# Editing a nanobody against a restriction-modification specificity protein

A glutamate in a surface loop, with a phenylalanine beside it, marked the site examined here on a bacterial type I restriction modification DNA specificity domain-containing protein. All structures and changes in binding were computed predictions, and none was measured.

Target sequence: MLNTSKWKNFNLEKLFEISAGIYHYSDEYDIGDTPYISASNENNGIQQRINLEPEFAGNCIVTGKVGCTTFYQSEDFCATSDVNIFRPKNFELNQKIGLFITAIINFSENYKWNYGRQCRVGDSKKINIKLPAKMLNNEYIIDPEKIFSEEGYIPDFAFINEFMENVENVERE

Starting nanobody: DVQLQESGGGLVQAGGSLRLSCAASGSVFSFHSMGWWRQAPGKEREFVARIFDNGSTRLADSVKGRFTISIDSAENTLALQMNRLKPEDTAVYYCFAIRDDKYWGQGTQVTVSS

Computed backbone of the complex, before any changes:
């Protein structure tokens, strides 16, 4: 079982640059290869695939404004203005870290508040999520530059990668 | 309020090289992506190259292996290195950037003579 008692809060705006997508009217595009992400809760958020050049790099996290439903996007994409795009500021995302953080956001925002609340860019900036924090000899490693946390905690990305790798091996077997 | 200013265009013989630069009024690192489109007379604007905020790049098939897109952090500029230029590369080259909207520069003329 996963013990989260020593995890620390990290503010999403400290971890990510958060912005909205740019809407394209249907007469601006045809069928193509680029994912066009919408506020949909289905199909990993993909409304359809279009023939525009992608505007946003893949390997990022996206949410729709309705219920903050969160997906990891592996491909380069376009997104409507109803989509929040989370781009890592001072760390590298990979699929394991992306899926882990996506799950944490969905868990913490999927929601005691099932009453039509919208999760816009400004709302996303206020969200804190609990993540494992780097430790050495049972003491938290403190970053004096406070890149990830006002308290100087550092997300334990190595733990996240190892945890997700073990989860994937179990699911295959 | 984003302003983009291209420079480095000009006349060059086929097989030659040019380097385009695009200065931005804010940090080049504040954009989701920056890049270059071009428009030849009587044709629609077409994609040339893009660099994303994570450093990855995409290039149009017609320029792969010949053009390189990069960011010069010291100068706060986007650059397009164009090598082995062909007459069909003749166009007005526009810098663009993506943040809260799409932003375009005024364009710089590149003319490749045979």
């Amino acid at each position: 079982m996963l013990n989260t008692s020593k995890w620390k809060n990290f503010n999403l705006e400290k971890l990510f640059e958060i912005s909205a997508g740019i809407y394209h009217y249907s007469d601006e595009y045809d069928i193509g290869d680029t994912p066009y992400i919408s506020a949909s809760n289905e199909n990993n958020g993909i409304q359809q695939r279009i023939n525009l050049e992608p505007e946003f790099a893949g390997n990022c996290i996206v949410t729709g404004k309705v219920g903050c439903t969160t997906f990891y996007q592996s491909e380069d994409f376009c997104a409507t203005s109803d989509v929040n795009i989370f781009r890592p500021k001072n760390f590298e995302l990979n699929q394991k870290i992306g899926l882990f953080i996506t799950a944490i956001i969905n868990f913490s925002e999927n929601y005691k508040w099932n009453y039509g609340r919208q999760c816009r860019v400004g709302d996303s900036k206020k969200i804190n999520i609990k993540l494992p924090a780097k430790m050495l000899n049972n003491e938290y490693i403190i970053d004096p530059e406070k890149i990830f946390s006002e308290e100087g905690y550092i997300p334990d990305f190595a733990f996240i990668n190892e945890f997700m790798e073990n989860v994937e091996n179990v699911e295959r077997e | 309020d984003v302003q983009l200013q291209e420079s480095g265009g000009g006349l060059v013989q086929a097989g030659g090289s040019l380097r385009l630069s695009c200065a931005a009024s804010g940090s080049v690192f504040s954009f989701h992506s920056m890049g270059w489109w071009r428009q030849a007379p009587g044709k629609e604007r077409e994609f040339v190259a893009r660099i994303f905020d994570n450093g990855s790049t995409r290039l149009a098939d017609s320029v792969k292996g010949r053009f390189t897109i990069s960011i010069d952090s010291a100068e706060n500029t986007l650059a397009l290195q164009m090598n082995r230029l062909k007459p069909e590369d003749t166009a007005v080259y526009y810098c663009f950037a993506i943040r809260d909207d799409k932003y375009w520069g005024q364009g710089t003329q590149v003319t490749v003579s045979s």

That glutamate, target Glu55, formed a salt bridge with binder Lys102, while binder His32, Phe52 and Ile98 gathered around target Phe56. Each design was made from and compared with the template, the best nanobody so far.

## 1. Ser33 to Asp

Changing Ser33 to Asp in CDR1 gave a much poorer predicted binder. The serine had hydrogen-bonded to the backbone of target Glu55, and the variant could not be placed reliably. A carboxylate so near that glutamate may have been repelled. The edit was dropped.

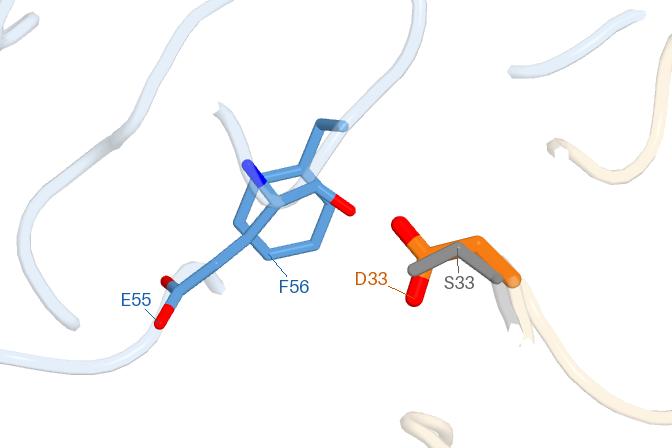
Ser33 to Asp overlaid on the template's pose near target Glu55 and Phe56, with the old side chain gray, the new orange and target residues blue. In every panel, a dashed line is a polar contact in that particular model; the text follows the consensus of the predictions, so the two can differ.

## 2. Ser56 to Ala and Lys102 to Gln

Binder Ser56 to Ala in CDR2, with Lys102 to Gln in CDR3, was a predicted loss. The serine had no consistent target partner, whereas the lysine had paired with target Glu55. No dependable binding geometry emerged. Losing the positive charge seemed the likelier cause, though the edits were not separated, and neither was kept.

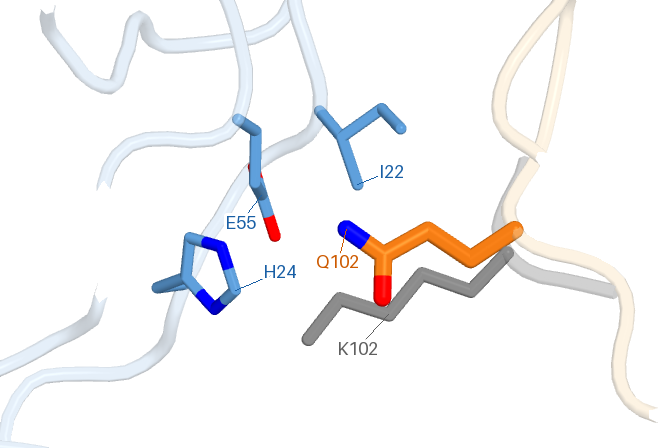
Lys102 to Gln overlaid on the template's pose near target Ile22, His24 and Glu55.

## 3. Ile98 to Arg

Ile98 to Arg in CDR3 was predicted to destabilize the complex and was discarded. Isoleucine had rested against target Ile22, Glu55 and Phe56. The arginine's contacts were uncertain, but a long, charged side chain probably suited this partly hydrophobic patch poorly.

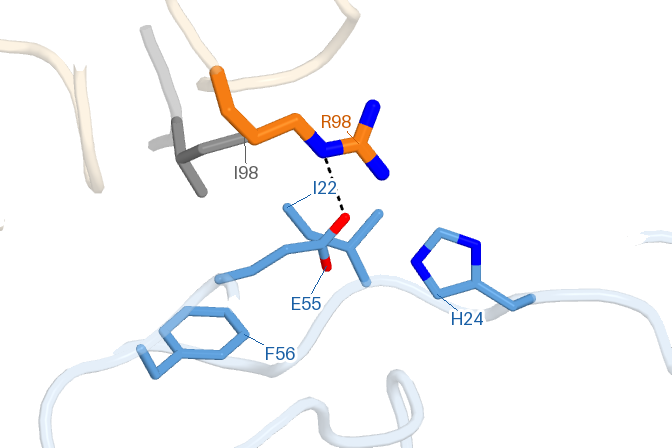
Ile98 to Arg beside target Ile22, His24, Glu55 and Phe56.

## 4. Asp53 to Leu

In CDR2, Asp53 to Leu was predicted to be harmful, so the template stood. The aspartate had lain against target Arg87 and formed a salt bridge with it. Leucine is similar in size but uncharged, which suggested that the charge mattered, although the variant's placement was unresolved.

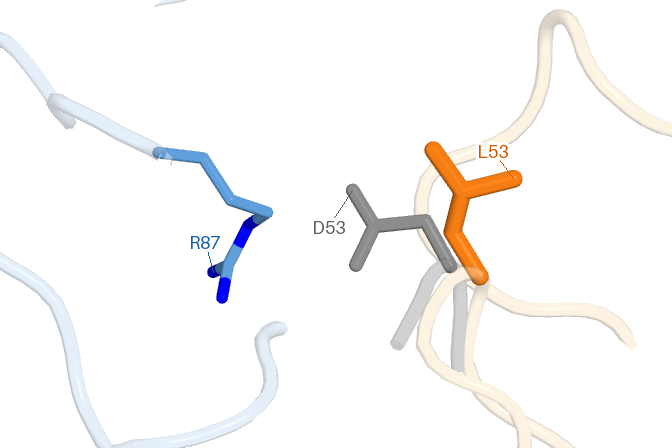
Asp53 to Leu beside target Arg87.

## 5. Ile98 to Thr and Asp100 to Leu

The CDR3 edits Ile98 to Thr and Asp100 to Leu brought a large predicted loss and were set aside. Threonine offered less hydrocarbon to the patch around target Phe56, while the aspartate had only grazed target Ile22. With no trustworthy structure and both positions changed, the loss could not be assigned to either.

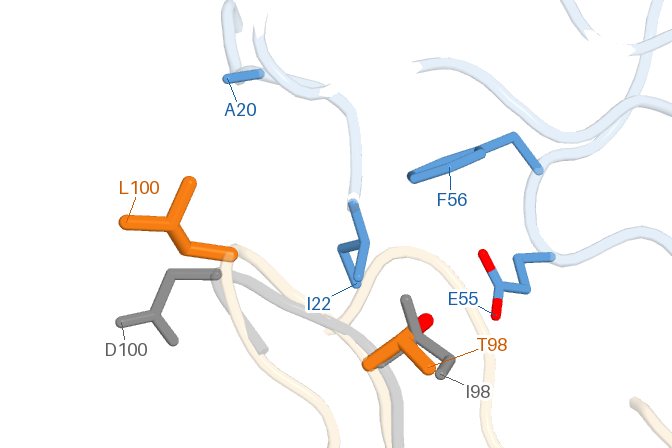
Ile98 to Thr and Asp100 to Leu overlaid on the template's pose near target Ala20, Ile22, Glu55 and Phe56.

## 6. Asp100 to Ala

Asp100 to Ala alone made a far poorer predicted binder, and the aspartate stayed. Its marginal contact with target Ile22 did not explain this, and the alanine's contacts could not be established. The aspartate may have supported the shape of CDR3, so its removal could also have hurt design 5.

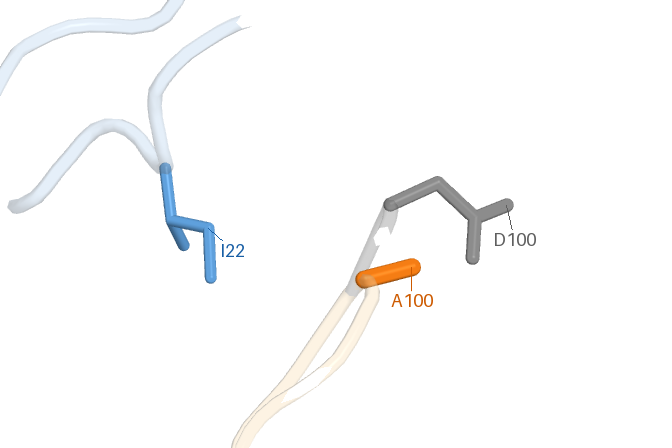
Asp100 to Ala beside target Ile22.

## 7. Phe52 to Val and Asp53 to Lys

Together, Phe52 to Val and Asp53 to Lys in CDR2 were predicted to destabilize the complex greatly. The ring had covered target Phe56, Ala57 and Asp76, and the variant found no convincing orientation. Valine may have left a gap, and lysine may have repelled target Arg87. Both edits were dropped.

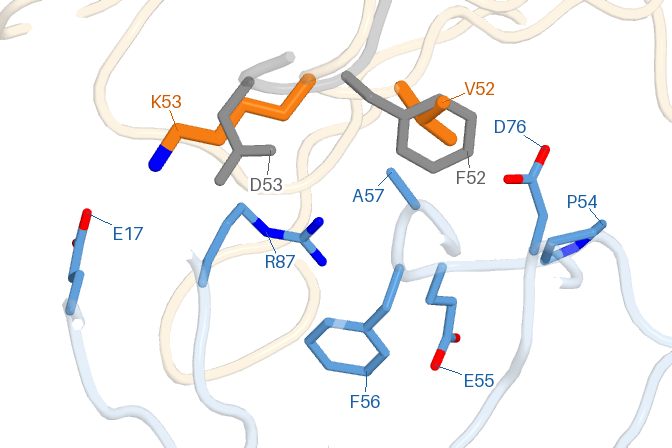
Phe52 to Val and Asp53 to Lys beside target residues including Phe56, Ala57, Asp76 and Arg87.

## 8. Ser33 to Phe and Phe52 to Trp

Combining Ser33 to Phe with Phe52 to Trp was predicted to be very harmful, leaving the template unchanged. The first edit removed the hydroxyl of a residue that had bonded to the target Glu55 backbone, and both added bulk. Crowding was plausible, but the modelled complex was too uncertain to show it.

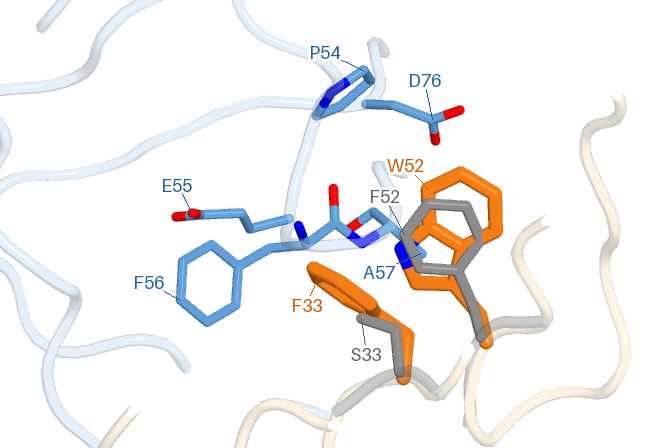
Ser33 to Phe and Phe52 to Trp overlaid on the template's pose near target Pro54, Glu55, Phe56, Ala57 and Asp76.

## 9. Ile98 to Leu

Ile98 to Leu was predicted to be harmless, but offered no advantage and was not adopted. Leucine met the same target residues, Ile22, Glu55 and Phe56, suggesting that another aliphatic shape could serve. Elsewhere, binder His32 lost its hydrogen bond to target Ser19, as did binder Ser33 to the target Glu55 backbone.

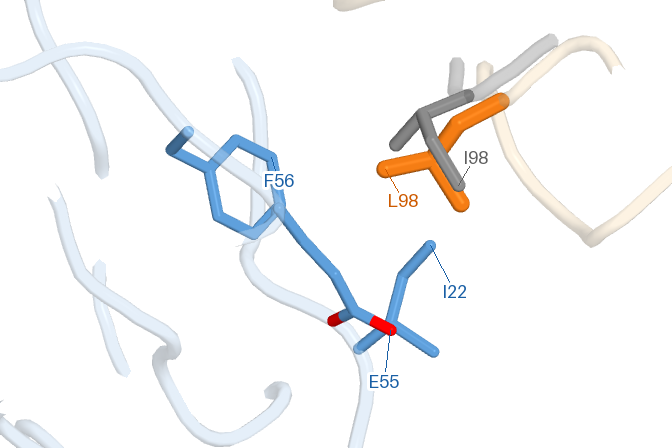
Ile98 to Leu beside target Ile22, Glu55 and Phe56.

## 10. Phe52 to Trp

On its own, Phe52 to Trp produced a large predicted loss and was rejected. The variant had no reliable placement, perhaps because the larger indole could not fit where phenylalanine had met target Phe56, Ala57 and Asp76. This edit alone could have accounted for design 8.

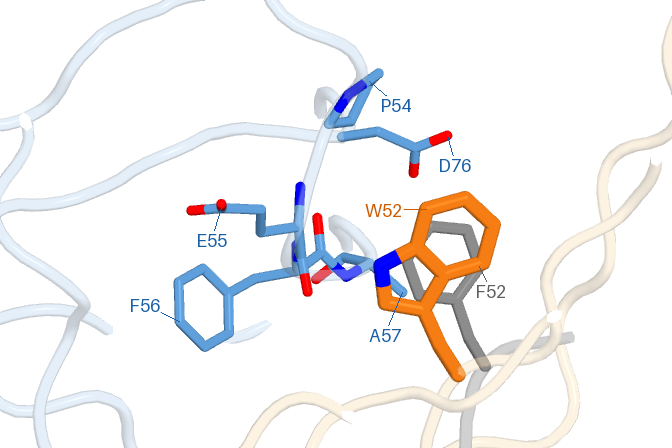
Phe52 to Trp beside target Pro54, Glu55, Phe56, Ala57 and Asp76.

## 11. Lys102 to Arg

Lys102 to Arg gave a much better predicted binder, which became the template. Arginine preserved the salt bridge to target Glu55 and added hydrogen bonds to target His24 and the backbone of Ile22 and Tyr23. It also lay against Ile22 and His24. Its flat guanidinium group donates hydrogen bonds in several directions, which probably let it tie both target loops to CDR3.

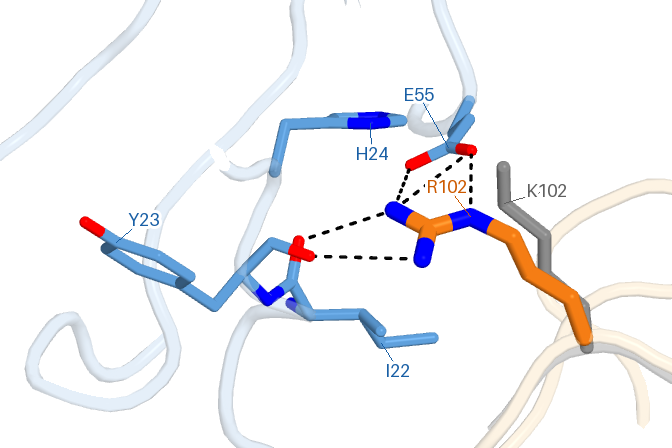
Lys102 to Arg beside target Ile22, Tyr23, His24 and Glu55.

## 12. Ile98 to Val and Arg99 to Tyr

In CDR3, Ile98 to Val with Arg99 to Tyr was predicted to stabilize the complex, and both edits joined Arg102 in the template. Valine retained isoleucine's packing against target Glu55 and Phe56, while tyrosine, like the arginine it replaced, only brushed target Ile22. These contacts did not explain the gain, and neither edit could be credited alone.

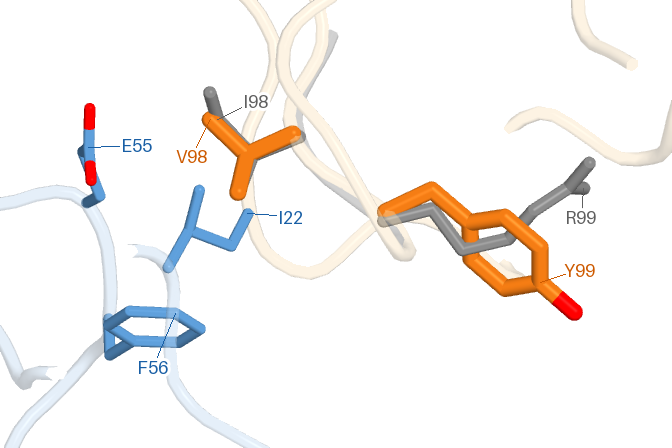
Ile98 to Val and Arg99 to Tyr beside target Ile22, Glu55 and Phe56.

## 13. His32 to Tyr and Phe52 to Leu

His32 to Tyr in CDR1 and Phe52 to Leu in CDR2 left predicted binding about the same and were not carried forward. Tyrosine kept the hydrogen bond to target Ser19 and the contact with Phe56, added a hydrogen bond to Glu17, and leaned on Glu17 and Arg87. Leucine lost target Phe56 but still met Pro54, Glu55, Ala57 and Asp76. Binder Ser33 and Arg50 also gained packing, so gains and losses may have cancelled.

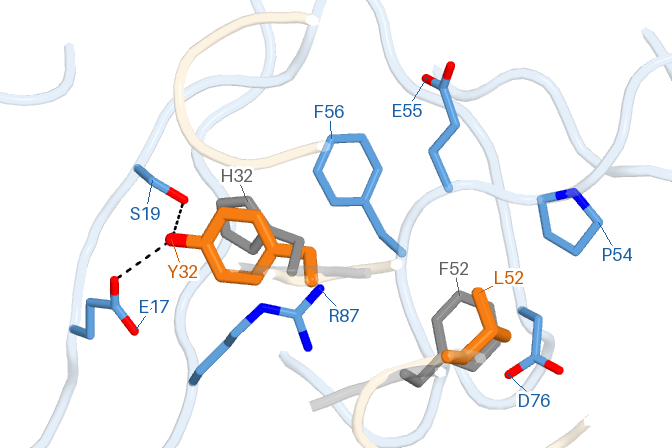
His32 to Tyr and Phe52 to Leu beside target residues including Glu17, Ser19, Phe56, Asp76 and Arg87.

## 14. Arg102 to Tyr

Arg102 to Tyr yielded a poorer predicted binder, so the arginine remained. Tyrosine touched target Ile22 and Glu55 and hydrogen-bonded to the latter, but gave up the salt bridge and the hydrogen bonds to Ile22, Tyr23 and His24. Binder Val98 also lost its packing. New contacts from binder Arg50 and Arg58 around target Pro54 apparently did not compensate.

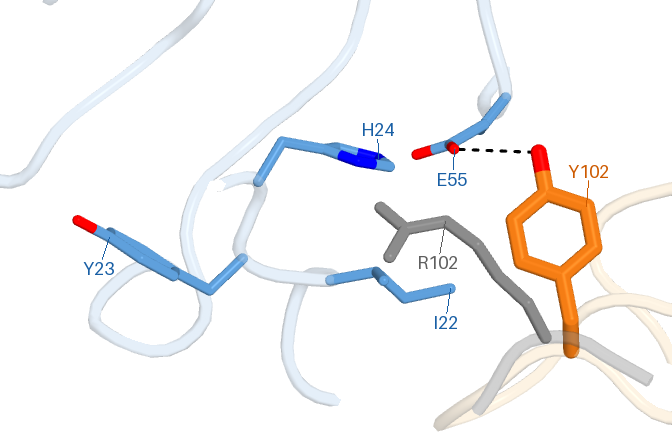
Arg102 to Tyr beside target Ile22, Tyr23, His24 and Glu55.

## 15. Phe96 to His and Val98 to Asn

Phe96 to His and Val98 to Asn, both in CDR3, were together a predicted loss and were not kept. Histidine lost the phenylalanine's faint contact with target Glu55, while asparagine still met Glu55 but no longer reached Phe56. Reduced hydrophobic packing was a plausible cause, though neither edit was tested separately.

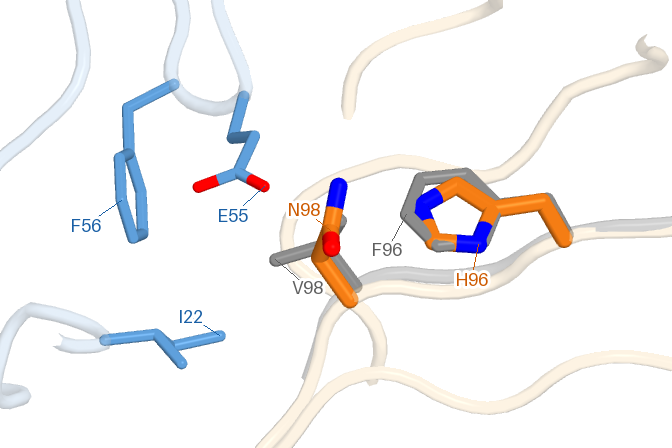
Phe96 to His and Val98 to Asn beside target Ile22, Glu55 and Phe56.

## What the target wants from a binder

Design 12 was the best overall, carrying Ile98 to Val, Arg99 to Tyr and Lys102 to Arg. It was a far better predicted binder than the starting nanobody, with a confidently modelled interface.

Final nanobody: DVQLQESGGGLVQAGGSLRLSCAASGSVFSFHSMGWWRQAPGKEREFVARIFDNGSTRLADSVKGRFTISIDSAENTLALQMNRLKPEDTAVYYCFAVYDDRYWGQGTQVTVSS

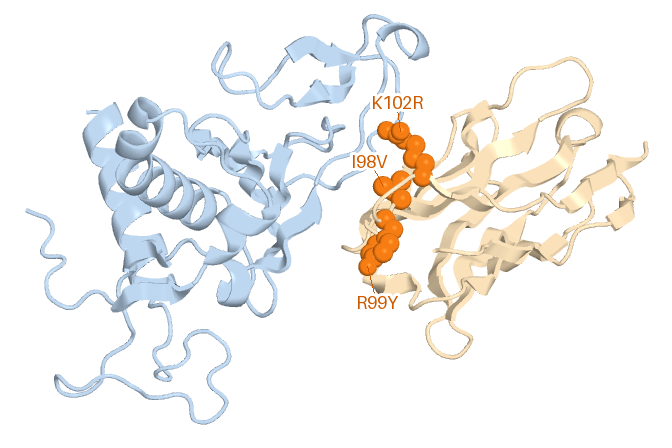
The final complex, with the target pale blue, the binder pale orange and side chains that differ from the start as orange spheres.

Above all, the predictions favored arginine at binder position 102, pairing with target Glu55 while hydrogen-bonding to the loop from Ile22 to His24. They favored an aliphatic side chain at 98 against target Phe56, best as valine alongside Tyr99, and phenylalanine at 52, where leucine was tolerated in company with Tyr32. They also preferred a small serine at 33 for the target backbone, aspartate at 53 opposite target Arg87, and aspartate at 100 despite its slight contact. Binder His32 bonded to target Ser19, and binder Trp37, Phe47 and Arg58, never edited, engaged target Glu53.

The predictions argued against tryptophan at 52, aspartate at 33, arginine at 98 and removal of the charge at 53, 100 or 102. Small polar residues at 98 also looked unfavorable, although that evidence came only from paired edits.